# Designing a minibinder against acetolactate synthase

The surface this binder covers is an exposed strand edge, flanked by a loop and a short stretch of helix and dotted with aromatic and charged side chains. It belongs to acetolactate synthase from Roseobacteraceae, and the sequence may represent just one domain.

Target: MKRLTRYKHARAESHARAIPERGAHLWVWGRAFVSAVLTLSSPAFAQSENLLPVPSGQPVHLSDVLLDNNPGELWVRFRFIAPKIGSTVGRIGYDVASADMEHLCQTLAVAYVAKYELDPARIVISLSDRSIEFGRSEPDATQFFEAYRLEQSQCIWEGL

The starting binder, 63 residues long: MKIFLRYAEEIDGKYIEHKLQAEMKGDYWLVIIKASNGDSVEFTITEEELRALLAKIGEPNNF

Computed backbone of the complex, before any changes:
């Protein structure tokens, strides 16, 4: 019934800064050993390579980009992981995160659709506190959504 | 699960922003919608009804 085209963005498509990690940085283990540690997604500063800067300063990284034609028009869904939106301590609420989502649309999403010559009717930005499968209801998850229209390379929130 | 979003409704030529939150409560969802004008409604619906409500911006919900 539903068809989703996942546009893989796995290699280095985030603007996250590649900051050398703390600890045994250089010559203890070389970059290869550090890379293996990063694949474990440790909460240490090593995973900051995938983090995207947003106004709130919360950690955010891109999880998926989906080309969704099921609404009868093209929607490009940018799905991000932002653990603090579901946290009980230091939680980032929707009003604060709304500015983060607008920023992600205006910077990352605009560049992405231009790079791949997409013409979406809508850009959807979502934050989730954890990885969840698209279309599933995960009991303990928190998600924030905003939809934008793209006009002259600007993300315009105009509601439904 | 908790879902948060906002949408606009045009009333008398003006856009009113609505902030929607939905929380899964076992077999049903508790929905709260707060409008920028101070109005608020709270109701419960099934997951199928929630997906239909969010057809415009939520997770895939084409029926």

The binder's first strand pairs with the target's edge, Lys2 and Phe4 making backbone hydrogen bonds along the target's Ala141, Gln143 and Phe145. Every structure here, and every gain, loss or tie, comes from computation rather than measurement. Each trial edits the binder that is the running best and is compared with it.

Trial 1. The binder gets aspartate in place of Arg6, isoleucine in place of Tyr7 and arginine in place of Lys56. On the target, Arg6 forms a salt bridge with Glu146, hydrogen-bonds to Ser98 and lies against Tyr94 and Trp157. Tyr7 touches the target's Leu160, while Lys56 has no lasting partner. The modelled interaction gets much weaker, with no reliable pose. An acid facing Glu146 is a plausible cause, though the edits cannot be separated.

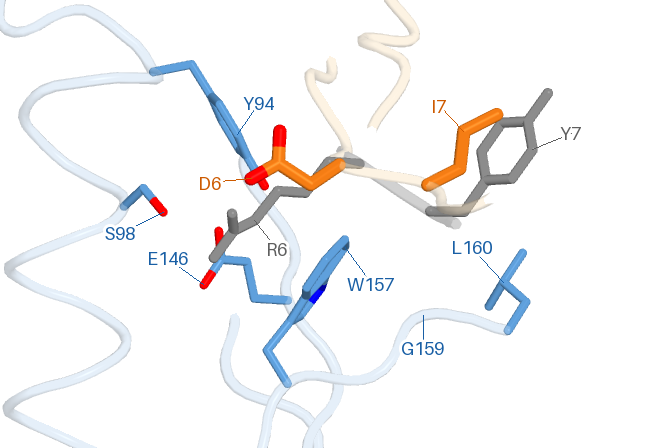
Aspartate 6 and isoleucine 7 overlaid on the earlier pose near the target's Tyr94, Glu146 and Trp157, with old side chains gray, new ones orange and target residues blue. Only one of the repeated predictions is pictured each time, with dashes for its possible hydrogen bonds; the description keeps to bonds found in a majority of the models.

Trial 2. Phenylalanine goes in place of Asn61, a tail residue with no steady hold on the target. The modelled interaction gets stronger, and this becomes the running best. The ring rests on the target's Phe145, Ala147 and Leu160. The pose also shifts, adding contacts from the binder's Ala8, Glu59 and Pro60, so the gain may reflect both nonpolar packing and repositioning.

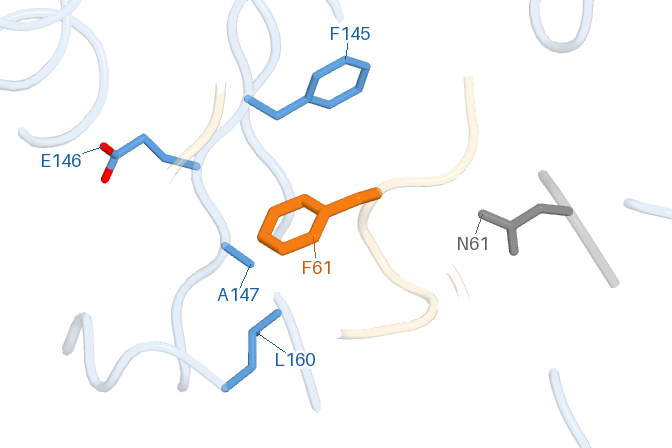
Phenylalanine in place of Asn61 by the target's Phe145, Ala147 and Leu160, with the old binder overlaid on the new pose.

Trial 3. This variant has leucine in place of Ile57, leucine in place of Glu59 and arginine in place of Asn62. The old residues respectively graze the target's Leu160, contact its Trp75 and Arg77, and lean on its Phe134. The modelled interaction gets much stronger, and all three edits are carried forward. Leu57 has no steady contact, Leu59 brushes the target's Arg122 and Arg62 stays on Phe134, while the binder's Phe61 now reaches the target's Val124. These modest changes do not explain so large a gain.

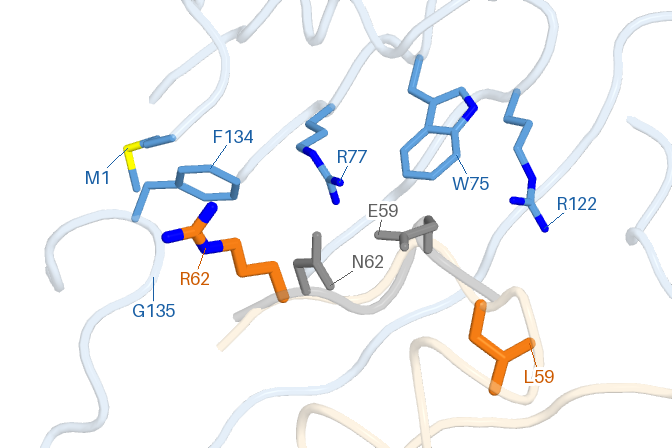
Arginine 62 and leucine 59 with the target's Trp75, Arg77, Arg122 and Phe134.

Trial 4. Valine is tried in place of Ala8, which sits on the first strand against the target's Trp157 and Gly159. The modelled interaction gets weaker, so alanine stays. Valine keeps Trp157 but loses Gly159, suggesting that a branched side chain fits this spot less well.

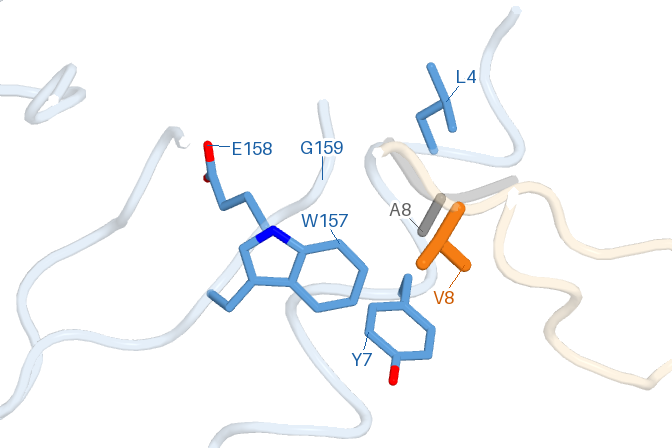
Valine in place of Ala8 beside the target's Trp157 and Gly159.

Trial 5. The edits are lysine in place of Leu5, valine in place of Tyr7 and histidine in place of Arg51. All three old residues make only glancing contact with the target: Leu5 with Tyr94 and Phe145, Tyr7 with Trp157, and Arg51 with Gly135 and Ser137. A much weaker modelled interaction follows. Lys5 lies on Phe145, Val7 skims Trp157 and Gly159, and His51 has no regular partner. The binder's Met1 and Pro60 also lose some packing, but no single cause stands out.

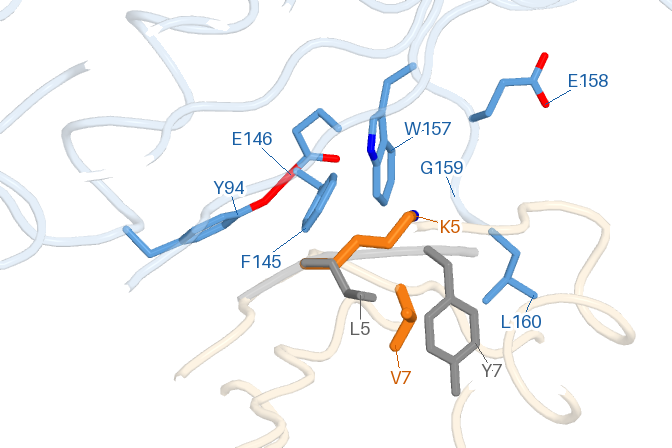
Lysine 5 and valine 7 near the target's Tyr94, Phe145 and Trp157.

Trial 6. Asparagine returns in place of Phe61, whose ring now covers the target's Val124, Phe145, Glu146 and Ala147. The modelled interaction is about unchanged, and the running best keeps phenylalanine. Asn61 makes no steady contact, but the binder's Pro60 picks up Phe145, and its Ala8 and Tyr15 reach the target's Glu158. These contacts may compensate, leaving the ring dispensable in this setting.

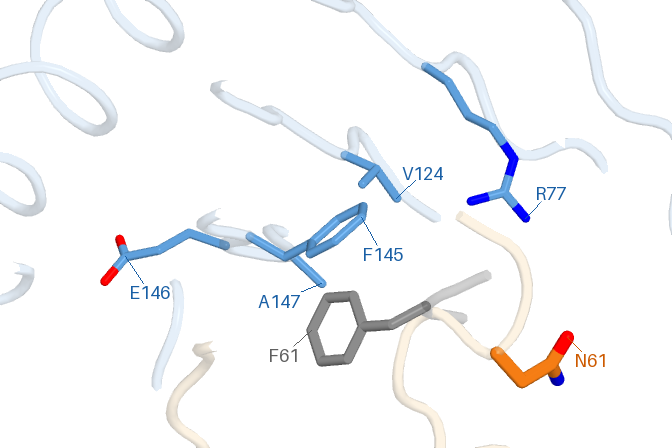
Asparagine in place of Phe61 by the target's Val124, Phe145 and Ala147.

Trial 7. The binder takes methionine in place of Phe4, tyrosine in place of Arg62 and threonine in place of Phe63. Phe4 nestles among the target's Tyr94, Thr142 and Phe144, while Arg62 meets its Phe134 and Phe63 its Phe145. The modelled interaction gets far weaker. Met4 preserves the strand pairing but loses Thr142, and Thr63 only brushes the target's Asn70. Tyr62 gains contacts along the target's Gly135 to Ser137, which perhaps cannot offset the loss of two phenylalanine rings.

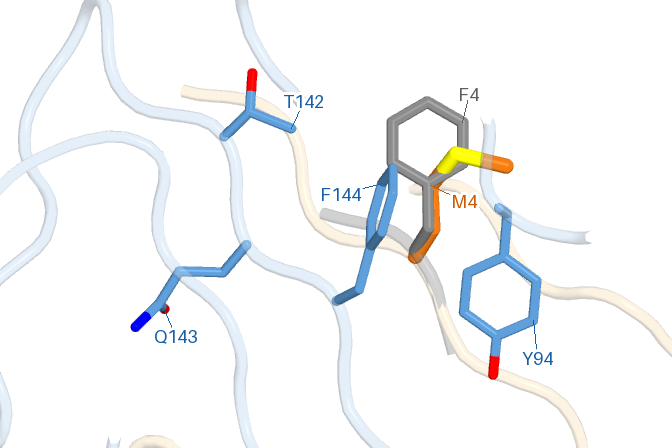
Methionine in place of Phe4 among the target's Tyr94, Thr142 and Phe144.

Trial 8. Here the edits are threonine in place of Arg6, methionine in place of Glu17 and aspartate in place of Glu47. Arg6 pairs with the target's Glu146, Glu17 rests on its Trp157, and Glu47, in the binder's helix, hydrogen-bonds to its Ser137. The result is a far weaker modelled interaction and no dependable pose. Threonine has neither arginine's reach nor its charge, which may matter, although the other edits could contribute.

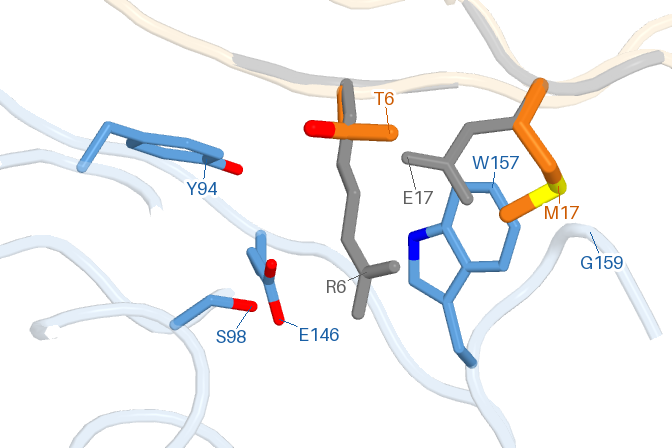
Threonine 6 and methionine 17 overlaid on the earlier pose near the target's Tyr94, Glu146 and Trp157.

Trial 9. This trial puts leucine in place of Lys2, glutamine in place of Glu47 and isoleucine in place of Arg62. Lys2 bonds through its backbone to the target's strand edge, Glu47 bonds to the target's Ser137, and Arg62 lies on its Phe134. The modelled interaction weakens sharply. Leu2 and Gln47 preserve the hydrogen bonds, but Ile62 only grazes its neighbours, and the binder's Phe4 loses the target's Thr142. Looser packing or altered charge could be responsible.

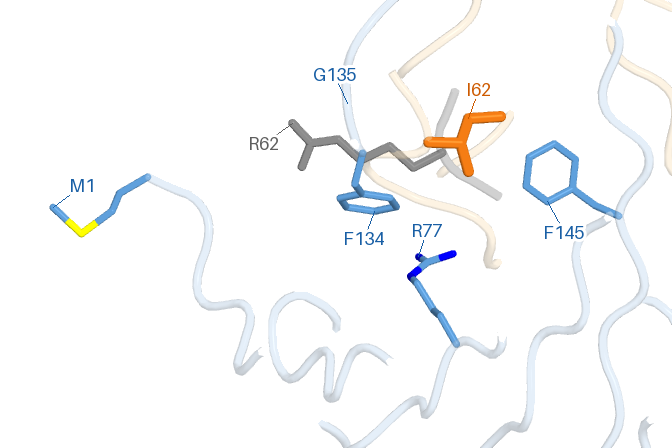
Isoleucine in place of Arg62 near the target's Arg77, Phe134 and Phe145.

Trial 10. The variant carries glutamate in place of Arg6, isoleucine in place of Ala8 and arginine in place of Glu47. The old residues engage the target at Glu146 and Tyr94, at Trp157 and Gly159, and at Ser137, respectively. The modelled interaction gets much weaker, and no convincing pose emerges. That has now happened with three replacements of Arg6, suggesting that its salt bridge and packing matter, though it is never edited alone.

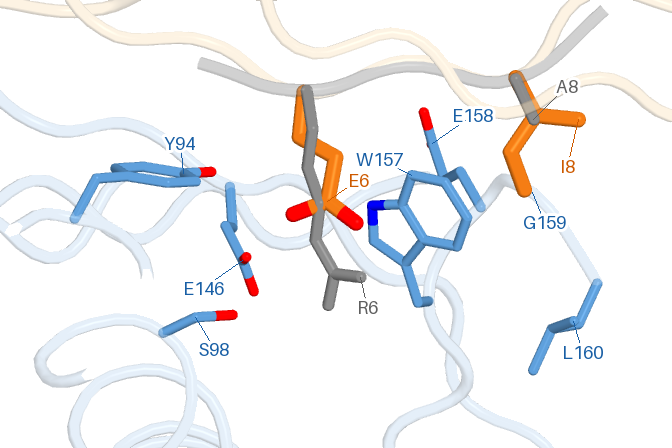
Glutamate 6 and isoleucine 8 overlaid on the earlier pose by the target's Glu146, Trp157 and Gly159.

Trial 11. Methionine goes in place of Phe61, the ring spanning the target's Val124 and Phe145 through Ala147. The modelled interaction becomes much weaker. Of those partners, methionine keeps only Phe145. Lost packing cannot be the whole explanation, since asparagine is tolerated here with no steady contact at all.

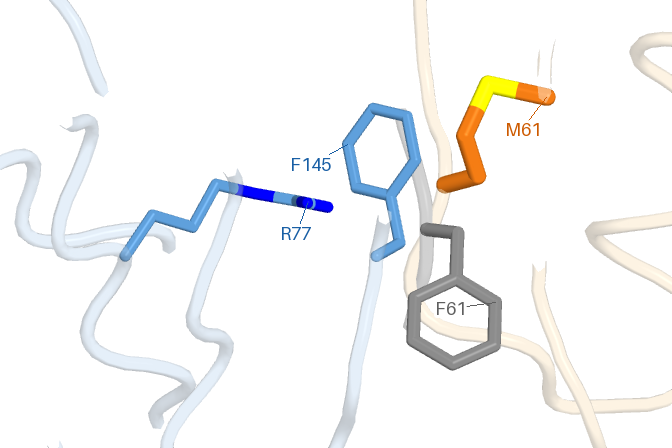
Methionine in place of Phe61 near the target's Arg77 and Phe145, with the old binder overlaid on the new pose.

Trial 12. Isoleucine comes back in place of Leu57, a helix residue with no steady target contact. The modelled interaction gets far weaker. Ile57 brushes the target's Leu160 and the binder's Phe63 gains contacts with the target's Gly135 and Ser137, none of which explains the loss. Leucine generally suits helices better and may help position the tail.

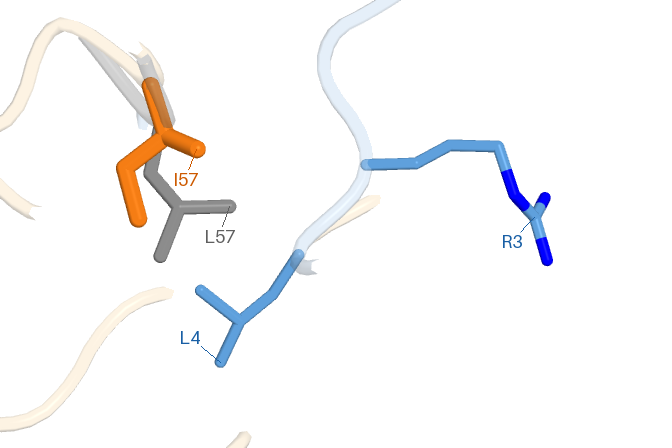
Isoleucine in place of Leu57 with the target's Arg3 and Leu4, the old binder overlaid on the new pose.

Trial 13. Lysine is tried in place of Arg62, which leans on the target's Phe134. The modelled interaction holds about level, and arginine is retained. Lysine keeps Phe134 and forms a salt bridge with the target's Asp68, but sits close to its positive Arg77. Either long, basic side chain seems to serve.

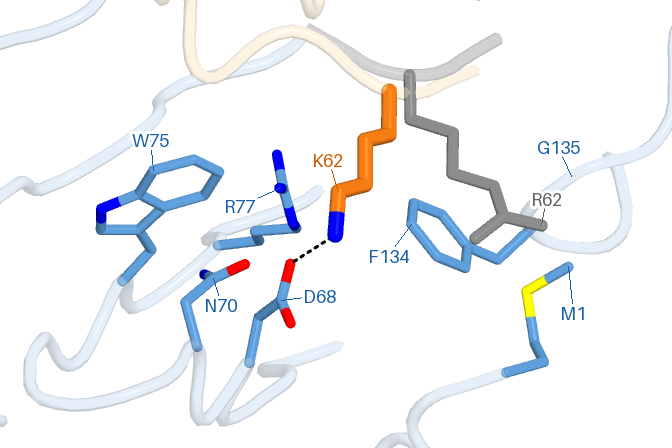
Lysine in place of Arg62 among the target's Asp68, Arg77 and Phe134.

Trial 14. The edit is isoleucine in place of Phe61, which contacts the target's Val124, Phe145, Glu146 and Ala147. The modelled interaction turns out much weaker. Like methionine, isoleucine holds only Phe145. Both may fit the patch poorly without allowing the compensating contacts seen with asparagine.

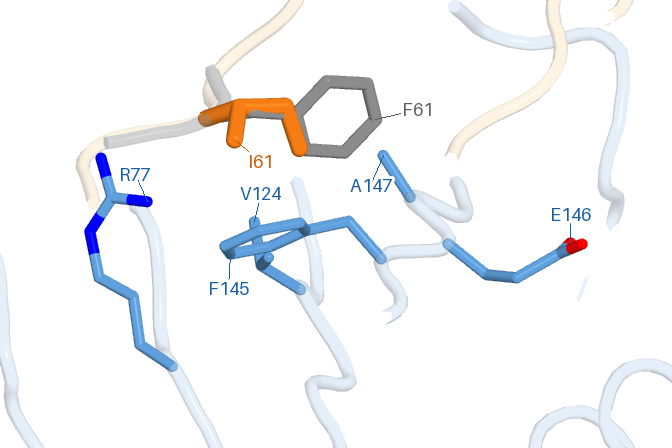
Isoleucine in place of Phe61 by the target's Val124, Phe145 and Ala147.

Trial 15. Arginine goes in place of Glu47, a hydrogen-bond partner of the target's Ser137. The modelled interaction gets much weaker. Arginine merely skims the serine, and the binder's Pro60 and Phe61 lose some packing. Glutamate accepts hydrogen bonds whereas arginine's side chain donates them, so the swap may loosen the helix's hold on this loop.

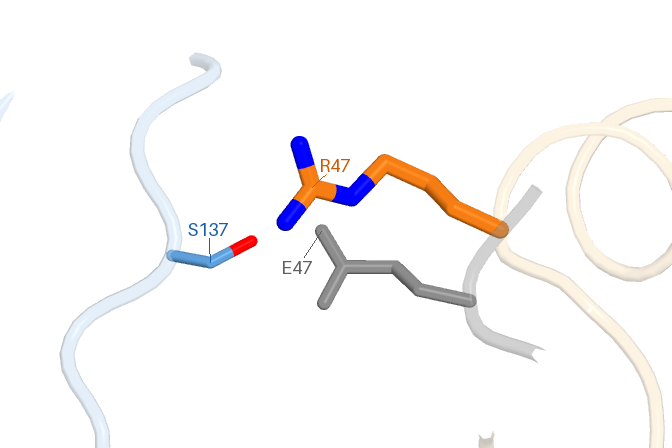
Arginine in place of Glu47 beside the target's Ser137.

Trial 16. The binder gets tryptophan in place of Phe63, the terminal residue lying against the target's Phe145. The modelled interaction gets stronger, and the edit is kept. Trp63 makes a backbone hydrogen bond with the target's Gly135 and another hydrogen bond to its Ser137, which the binder's Met24 and Arg51 also engage. A firmer grip on that loop is the likely reason.

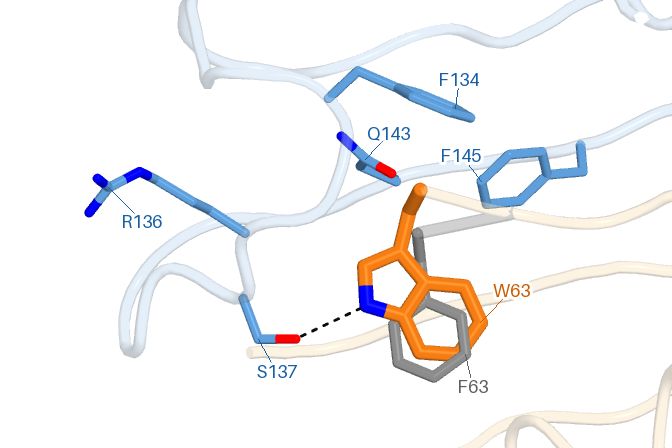
Tryptophan in place of Phe63 near the target's Phe134, Ser137 and Phe145, with the old binder overlaid on the new pose.

The trial 16 design is the overall best, with a confidently predicted interface and a much stronger modelled interaction than the start. It carries Leu57, Leu59, Phe61, Arg62 and Trp63.

Final binder: MKIFLRYAEEIDGKYIEHKLQAEMKGDYWLVIIKASNGDSVEFTITEEELRALLAKLGLPFRW

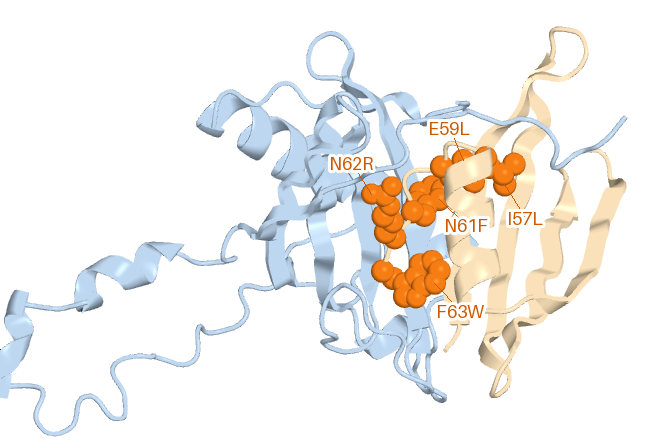
The final complex, with the target pale blue, the binder pale orange and side chains that differ from the start as orange spheres.

The predictions favor a binder whose first strand pairs with the target's edge from Ala141 to Phe145. Along that strand, they favor an aromatic Phe4 against the target's Tyr94 and Phe144, a long, positive Arg6 reaching its Glu146, and a small Ala8 beside its Trp157. The evidence for Phe4 and Arg6 comes only from combined edits.

Elsewhere on the binder, they favor Glu47 bonding to the target's Ser137, leucine at 57, a long basic residue at 62 near the target's Phe134 and Asp68, and tryptophan at 63 against the loop holding Ser137. Phenylalanine suits position 61, though asparagine does about as well once the neighbouring edits are present. They argue against valine at 8, arginine at 47, isoleucine at 57, methionine or isoleucine at 61 and, more tentatively, acidic or short side chains at 6.